The target is a DUF7673 domain-containing protein from Burkholderiaceae.

Target sequence: MELPGLLPKFERDMGALATHRLLANCLERDGQAAASLADFLLSLYDARVAKLDAYILCRCIEAEHFEDVLFVMRWFRFAENGFDIHHVFGYERGTALMRALMQKFRTGYDK

Starting antibody Fv, numbered sequentially along each chain: VH: EVQLVQSGAEVKKPGESLKISCKGSGYSSTKYFMGWVRQMPGKGLEWMGFILFDDGETNYAPSFQGQVTISADKSISTAYLQWSSLKASDTAMYYCARFGHRRQPNGLDSWGQGTLVTVSS VL: DIQMTQSPSSLSASVGDRVTITCRASQSIWGYLAWYQQKPGKAPKLLIYAADKLQSGVPSRFSGSGSGTDFTLTISSLQPEDFATYYCQQLYSTPYTFGQGTKVEIK

Folding the sequences together gives this model.
């Protein structure tokens, strides 16, 4: 499962780098922690697909990943109007990555 | 009020070039994309592709790849659909349309009035 | 490419009837589906987005349902102004294909 690189203009963007690390974790790992991080990313992408579970994020994931979650939340909160987290990969590649997370972790929404 | 205004109807001969336009107003175009939809006489709607105003990223439906060029001038909020050599089979109504207030494709909530292109030999 | 198949291709109904139009995707599109109404000589008009969300300004007699591969547009009480052709469109992956359309005629 290959994770594409960031667009050149985002390669030094700390929020984009944190997003990239979280997404890599979600694509490479299975289990509840990966699923919870995927729900976080998907909730920023399309709230209809997933909801953030604050208890799991605060109590059940590794500190390193939680710090990335906080960074992404703050970064996205202050991003330019119309910006979405998947745009750091380009529209089509970013959309495909979000679809991959949906297919891997959110099959119940579909079914 | 969001408005998409398309250039006027065109009557052309096979082999001629054509560039039609779609100008948007009433919103910031930098983060939205503009889609193009073909409707042949008496037929249904066909998705042709889109362009993003921000960086010019385009996507074409396979049957239209290499057949048309989608472009934009974001300084005047205008998208274009262009043929280098028209065919009679290009006779159709062409609509521009954009996705709504969400950042992702939820539905085409604004449509241009359409540009009728007639190509006859 | 994801194929969208509408059923029926056409129908006739009386004012006041409940009308149901279906749309089936060749693979799961989750809830990334829109419904449009097009009257002769006019641009299409968005009725339903995200499978079940009513677009602003659209009468409440229109509703959408479904997820995955099977979707339904319902008109709870058909009105004379609802004579039109209806299209679904998947917005899950490019190309964002339309269904072939369903023509609704008022008896």
């Amino acid at each position: 499962m290959e994770l594409p690189g960031l667009l050149p203009k985002f390669e030094r963007d700390m929020g984009a780098l944190a997003t990239h690390r979280l997404l890599a974790n979600c694509l490479e790992r299975d289990g509840q922690a990966a699923a919870s991080l995927a729900d976080f990313l998907l909730s920023l992408y399309d709230a209809r697909v997933a909801k953030l579970d604050a208890y799991i994020l605060c109590r059940c994931i590794e500190a390193e990943h939680f710090e990335d979650v906080l960074f992404v939340m703050r970064w996205f909160r202050f991003a330019e109007n119309g910006f979405d987290i998947h745009h750091v990969f380009g529209y089509e590649r970013g959309t495909a990555l979000m679809r991959a997370l949906m297919q891997k972790f959110r099959t119940g929404y579909d079914k | 009020e969001v408005q998409l205004v398309q250039s006027g109807a065109e009557v052309k001969k096979p082999g001629e070039s054509l560039k039609i336009s779609c100008k948007g107003s009433g919103y910031s175009s930098t983060k939205y994309f503009m889609g193009w939809v073909r409707q042949m006489p008496g037929k249904g709607l066909e998705w042709m592709g889109f362009i993003l105003f921000d960086d010019g990223e385009t996507n074409y439906a396979p049957s239209f790849q290499g057949q048309v060029t989608i472009s934009a001038d974001k300084s005047i909020s205008t998208a274009y659909l262009q043929w280098s050599s028209l065919k009679a089979s290009d006779t159709a109504m062409y609509y521009c349309a954009r996705f709504g207030h969400r950042r992702q494709p939820n539905g085409l909530d604004s449509w241009g009035q359409g540009t009728l292109v007639t190509v006859s030999s | 490419d994801i194929q969208m198949t509408q059923s029926p291709s056409s129908l006739s109904a009386s004012v006041g009837d409940r009308v149901t139009i279906t749309c089936r995707a060749s693979q799961s599109i989750w809830g990334y589906l829109a419904w449009y109404q097009q009257k002769p000589g006019k641009a299409p008009k968005l009725l339903i987005y995200a499978a079940d969300k009513l677009q602003s300004g659209v009468p409440s007699r229109f509703s959408g349902s479904g997820s995955g591969t099977d979707f339904t547009l319902t008109i709870s009480s058909l009105q004379p102004e609802d004579f039109a052709t209806y299209y679904c469109q998947q917005l899950y992956s490019t190309p964002y294909t339309f269904g072939q359309g369903t023509k609704v005629e008022i008896k």

All structures and outcomes here are computed predictions, untested by experiment.

## Round 1

Q: Heavy-chain Q104 touches target Y45 and D46; light-chain S28 hydrogen-bonds to target D110. What happens to predicted binding with Q104R+S28R?

A: It gets much weaker, and no reliable pose emerges. Arginine may be too bulky despite the nearby aspartates. The starting design remains the incumbent, the best so far.

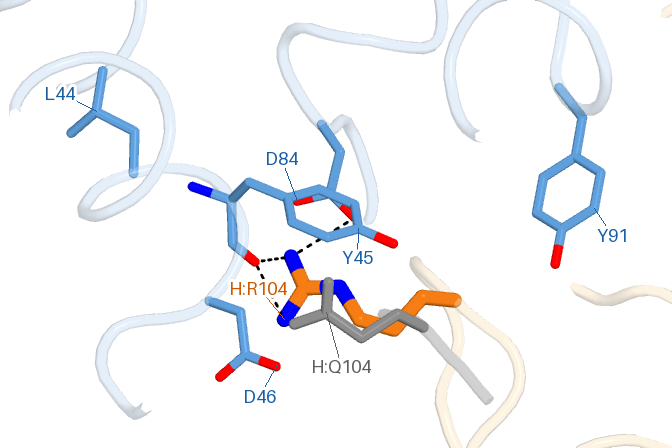
Heavy-chain Q104R near target Y45 and D46, with the old side chain gray, the new one orange and target residues blue. In every panel, a dashed line is a polar contact in that particular model; the description keeps to bonds found in a majority of the models.

## Round 2

Q: Heavy-chain F33 rests on target Y91, and light-chain W30 on target M102, R106, Y109 and D110. What's the predicted verdict on F33L+W30F?

A: Strongly unfavorable, with no dependable pose. Two contacts shrink together, so neither swap can be singled out.

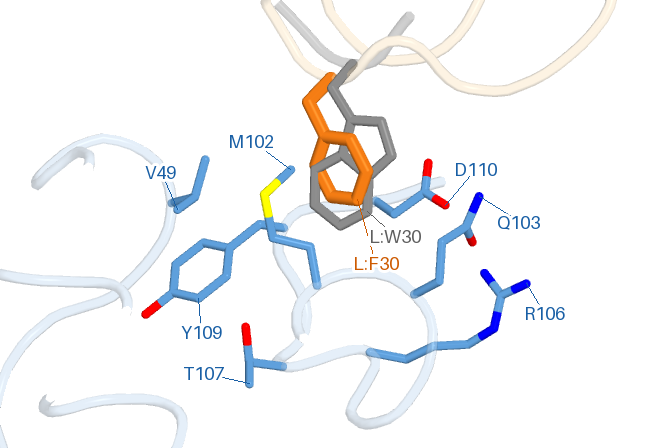
Light-chain W30F near target M102, R106, Y109 and D110.

## Round 3

Q: Heavy-chain F33 packs against target Y91, to which light-chain Y96 hydrogen-bonds. Does F33I+Y96R represent a predicted improvement?

A: Yes, and it becomes the incumbent. I33 keeps the packing, while R96 forms a salt bridge with target E92. Heavy-chain N59 loses its hydrogen bond to E92, but heavy-chain E57 no longer crowds that like charge. Better charge pairing plausibly helps, though I33 may contribute.

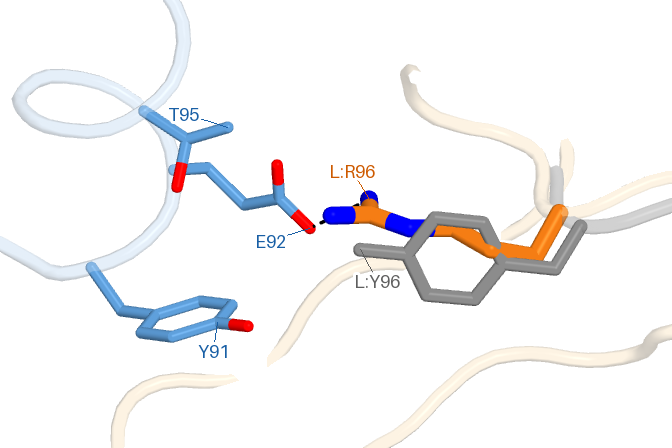
Light-chain Y96R near target Y91, E92 and T95.

## Round 4

Q: Light-chain W30 now covers target M102 and Y109; light-chain T94 grazes target E92. Might W30D+T94K be expected to bind more poorly?

A: Yes, far poorer binding is expected, and the pose is unresolved. Aspartate probably suits this hydrophobic patch badly, whatever lysine offers E92.

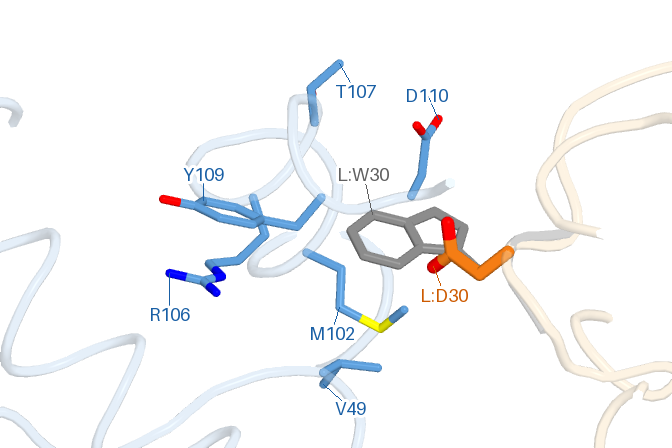
Light-chain W30D, overlaid on the earlier pose, near target M102 and Y109.

## Round 5

Q: Heavy-chain D55 brushes target L7 and K9. Heavy-chain E57 packs against target G90 and Y91 and hydrogen-bonds to the Y91 and E92 backbone. How would D55G+E57G change the modelled interaction?

A: It would weaken it greatly, leaving no trustworthy pose. Glycines remove the side-chain contacts and may loosen the loop.

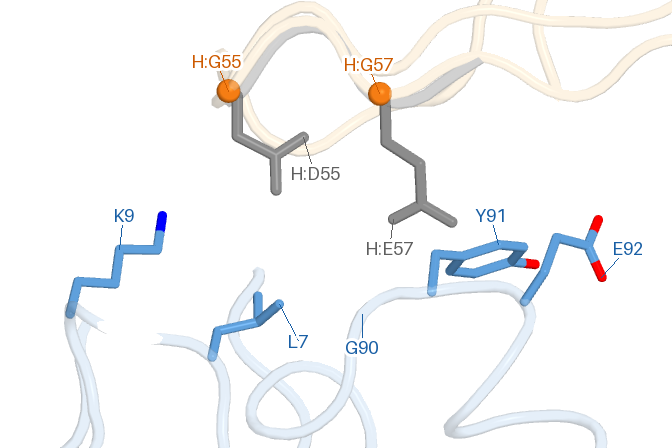
Heavy-chain D55G+E57G, overlaid on the earlier pose, near target K9, Y91 and E92.

## Round 6

Q: Heavy-chain D54 forms a salt bridge with target K9; light-chain W30 lies against target M102 and Y109. Is D54I+W30F predicted to bind better or worse than the incumbent?

A: Much better, and it takes over. I54 packs against target G82 and F83, while F30 retains M102 and Y109 and adds target D110. Heavy-chain H101 gains contacts with target H87 and Y91. These gains apparently outweigh losing the K9 bridge and another between heavy-chain K31 and target E80. W30F also featured in round 2, so its accompanying swaps evidently matter.

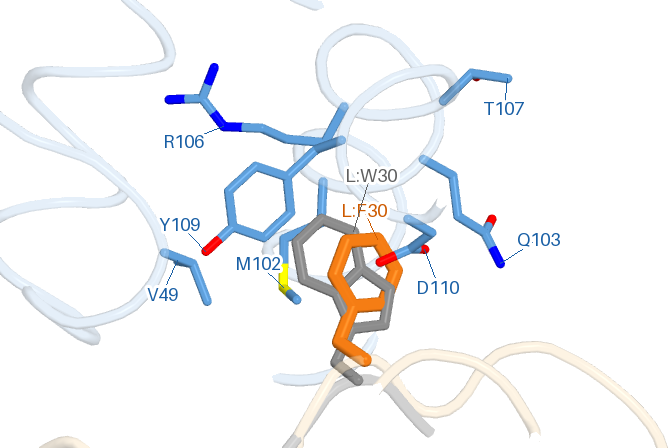
Light-chain W30F beside target M102, Y109 and D110.

## Round 7

Q: Heavy-chain I54 sits on target G82 and F83, and light-chain F30 on target M102, Y109 and D110. What happens to predicted binding with I54R+F30V?

A: It falls sharply, and the antibody docks differently: R54 grazes target Q32, and V30 meets target E67. Adding charge at one hydrophobic contact while shrinking another probably undermines the original pose.

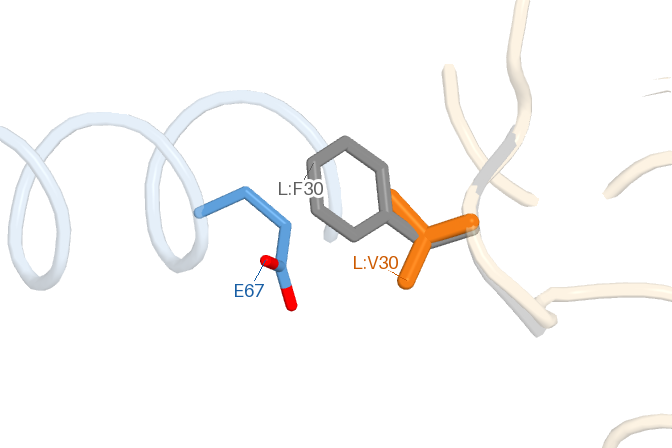
Light-chain F30V near target E67, with the old binder overlaid on the new pose.

## Round 8

Q: Heavy-chain Q104 packs against target D46 and R48. Light-chain Y92 hydrogen-bonds to target Q103 and, through its backbone, to target R99. What's the computed verdict on Q104P+Y92F?

A: Much weaker predicted binding. P104 touches target Y45 and D46, and F92 touches target R99 and M102, but both hydrogen bonds vanish. Heavy-chain H101 also loses target H87 and Y91. The missing hydroxyl or a proline-reshaped loop could be responsible.

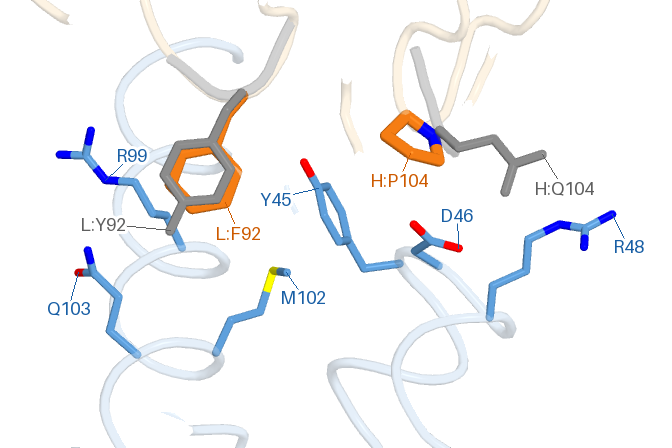
Light-chain Y92F and heavy-chain Q104P near target D46, R48, R99 and Q103.

## Round 9

Q: Heavy-chain H101 hydrogen-bonds to target H86 and H87 and packs against H87 and Y91. Heavy-chain P105 skims target Y45, R48 and R99. Does H101T+P105E improve predicted binding?

A: No, it is a large regression. T101 makes no lasting contact, E105 remains peripheral, and heavy-chain I54 leaves target G82 and F83. Threonine seems too short to replace the histidine ring.

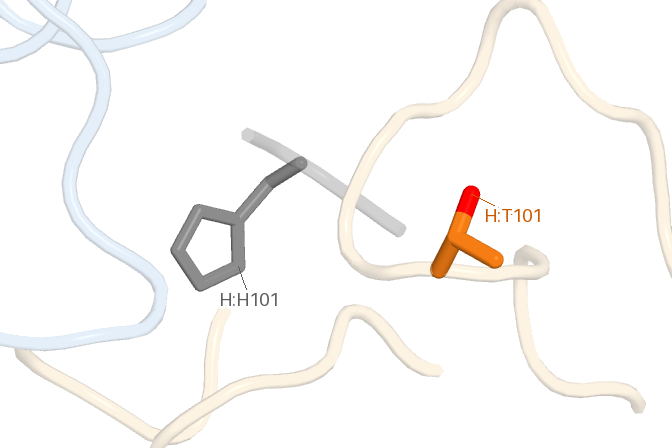
Heavy-chain H101T, with the old binder overlaid on the new pose and no target residue close enough to draw.

## Round 10

Q: Heavy-chain I33 contacts target Y91; light-chain R96 pairs with target E92. Might I33L+R96F be expected to bind more poorly?

A: Yes, far more poorly, with no credible pose. Phenylalanine cannot form the salt bridge. Leucine is also suspect, having appeared here in round 2.

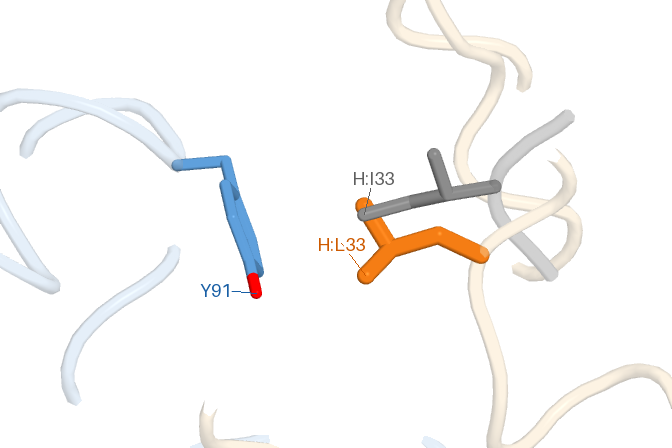
Heavy-chain I33L near target Y91.

## Round 11

Q: Heavy-chain F99 lightly touches target Y91; light-chain Y92 engages target R99 and Q103. How would F99K+Y92V change the predicted interaction?

A: It would weaken it severely, and no pose is convincing. Valine lacks tyrosine's reach and hydroxyl, while lysine may bury an unpaired charge.

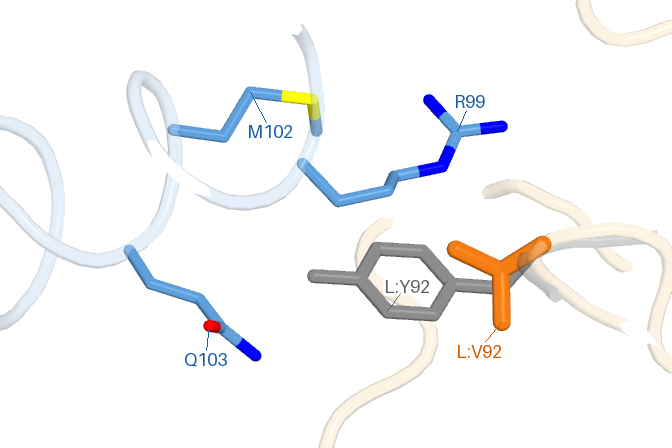
Light-chain Y92V, overlaid on the earlier pose, near target R99, M102 and Q103.

## Round 12

Q: Heavy-chain L52 packs against target Y91; heavy-chain H101 contacts target H86, H87 and Y91. Is L52V+H101T expected to bind better or worse?

A: Worse. V52 still reaches Y91, but T101 again holds nothing steadily, and heavy-chain I54 again loses its packing. The repeat suggests that histidine helps seat the neighboring loop.

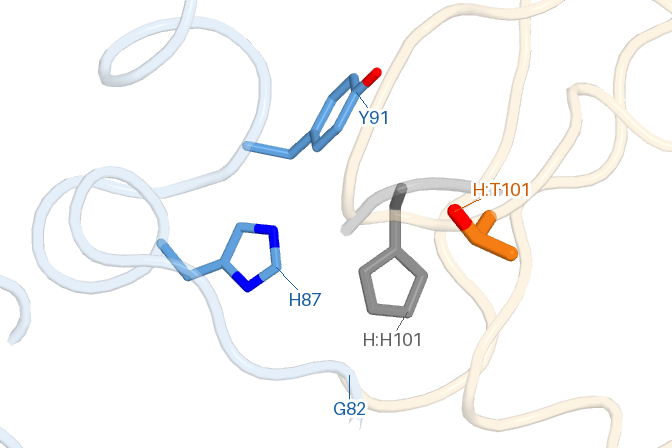
Heavy-chain H101T near target G82, H87 and Y91.

## Round 13

Q: Heavy-chain N106 grazes target R48; light-chain R96 bridges to target E92. What happens to modelled binding with N106I+R96P?

A: It drops steeply, without a settled pose. As in round 10, losing the E92 salt bridge is a likely cause, and proline may also distort the loop.

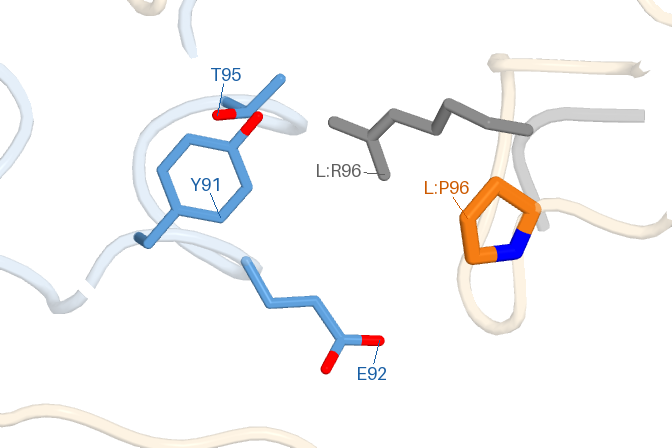
Light-chain R96P near target Y91, E92 and T95.

## Round 14

Q: Heavy-chain D55 brushes target K9. Heavy-chain R102 hydrogen-bonds to target N81, packs against target G82 and forms a salt bridge with target D84. What's the predicted verdict on D55N+R102N?

A: Unfavorable: weaker predicted binding. N55 stays marginal, N102 hardly reaches D84, and heavy-chain R103 loses its backbone bond to D84. Arginine's length and charge both appear useful.

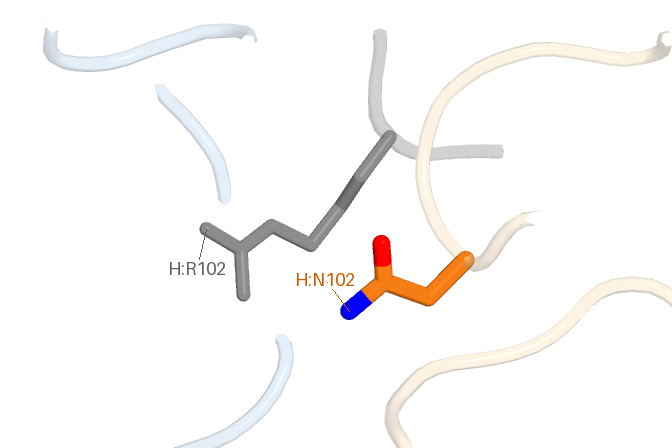
Heavy-chain R102N, with the old binder overlaid on the new pose and no target residue within drawing range.

## Round 15

Q: Heavy-chain D55 sits at the edge of target K9, while heavy-chain R102 engages target N81, G82 and D84. Is D55L+R102L a predicted improvement?

A: No, a major regression. L55 gains packing against target F10, H87 and G90, but L102 has no stable contact, and heavy-chain H101 loses its hydrogen bond and packing with H87. The added hydrophobic contact apparently cannot cover those losses.

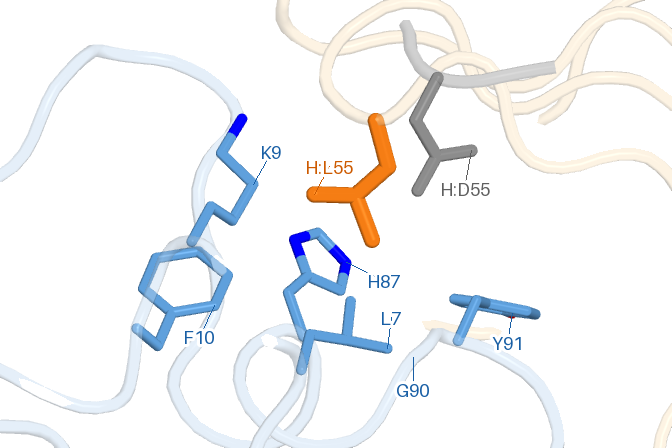
Heavy-chain D55L near target F10, H87 and G90.

## Round 16

Q: Heavy-chain R103 hydrogen-bonds through its backbone to target D84; light-chain A50 just reaches target R48. Might R103I+A50V be expected to bind more poorly?

A: Yes, much more poorly. I103 only skims target Y45, and V50 stays marginal. Branched isoleucine may shift the backbone away from D84, though the contacts hardly explain so large a drop.

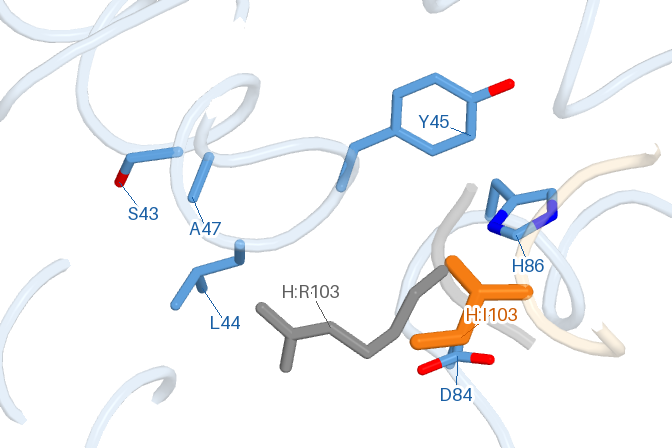
Heavy-chain R103I near target Y45 and D84.

## Round 17

Q: Heavy-chain I54 contacts target G82 and F83; light-chain F30 covers target M102, Y109 and D110. How would I54Y+F30V change the computed interaction?

A: It would weaken it greatly. The pose shifts, with Y54 adding target E80 and H87 while V30 merely brushes target Q103. Heavy-chain H101 loses its hydrogen bond to H87. Valine, also tried in round 7, seems too small for its patch.

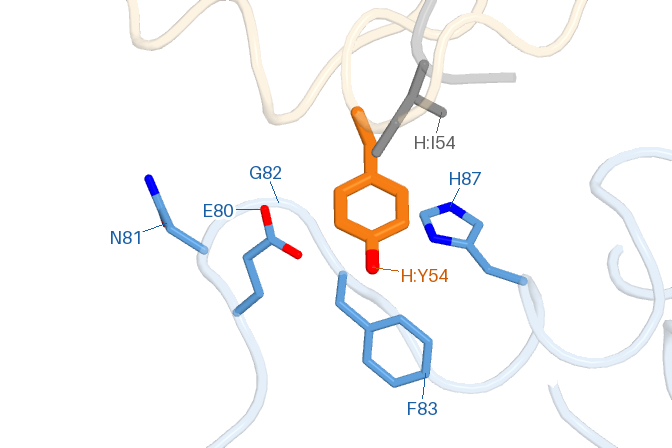
Heavy-chain I54Y near target E80, G82, F83 and H87.

## Round 18

Q: Light-chain F30 packs against target M102, Y109 and D110, and light-chain T94 against target E92. Is F30I+T94I predicted to bind better or worse?

A: Far worse, and no reliable pose is found. Hydrophobicity alone may not replace a flat ring at position 30, though I94 beside a charged glutamate could also hurt.

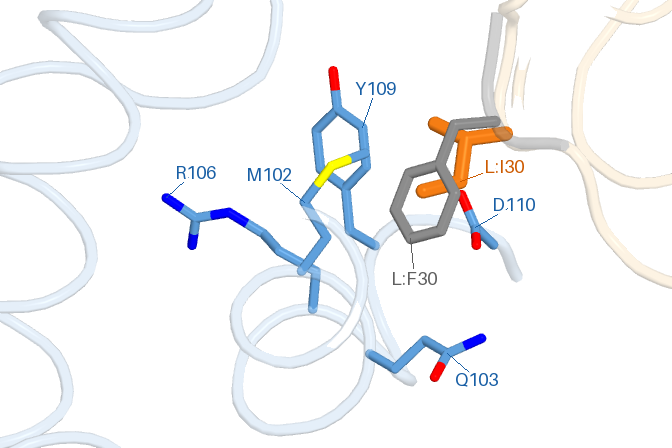
Light-chain F30I, overlaid on the earlier pose, near target M102, Y109 and D110.

## What the target wants

The best design is the incumbent from round 6, carrying heavy-chain F33I+D54I and light-chain W30F+Y96R. It is predicted to bind far better than the start, with moderate confidence in its interface.

Final sequence: VH: EVQLVQSGAEVKKPGESLKISCKGSGYSSTKYIMGWVRQMPGKGLEWMGFILFIDGETNYAPSFQGQVTISADKSISTAYLQWSSLKASDTAMYYCARFGHRRQPNGLDSWGQGTLVTVSS VL: DIQMTQSPSSLSASVGDRVTITCRASQSIFGYLAWYQQKPGKAPKLLIYAADKLQSGVPSRFSGSGSGTDFTLTISSLQPEDFATYYCQQLYSTPRTFGQGTKVEIK

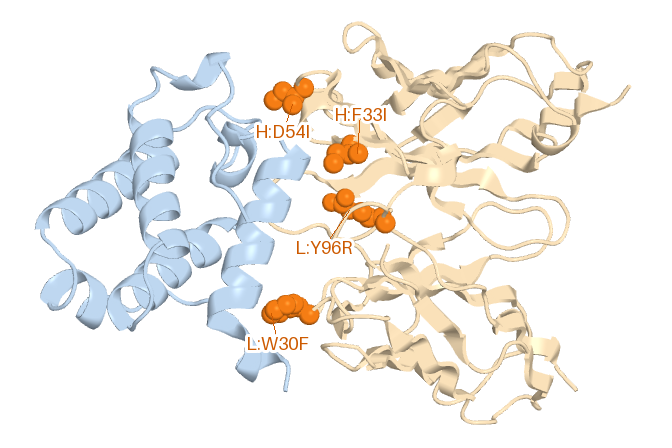
The whole final complex, with the target pale blue, the binder pale orange and changed side chains as orange spheres.

Because swaps came in pairs, individual preferences are inferences. The predictions favor hydrophobic packing around target Y91, supplied by heavy-chain I33, F50 and L52, with heavy-chain E57 bonding to the nearby target backbone. They also favor a compact hydrophobic residue at heavy-chain 54 for target G82 and F83, and an aromatic ring at light-chain 30 for target M102 and Y109.

The favored polar contacts are arginines at light-chain 96 and heavy-chain 102 for target E92 and D84, histidine at heavy-chain 101 for target H87, and tyrosine at light-chain 92 for target R99 and Q103. Heavy-chain R103 adds a backbone bond to D84, and light-chain Y32, never varied, bonds to target D46 and R99.

The predictions discourage removing those arginines, shortening heavy-chain H101, placing charge on the hydrophobic patches, or putting glycine or proline into the contacting loops. Extra packing at one position is not favored when established contacts are lost elsewhere.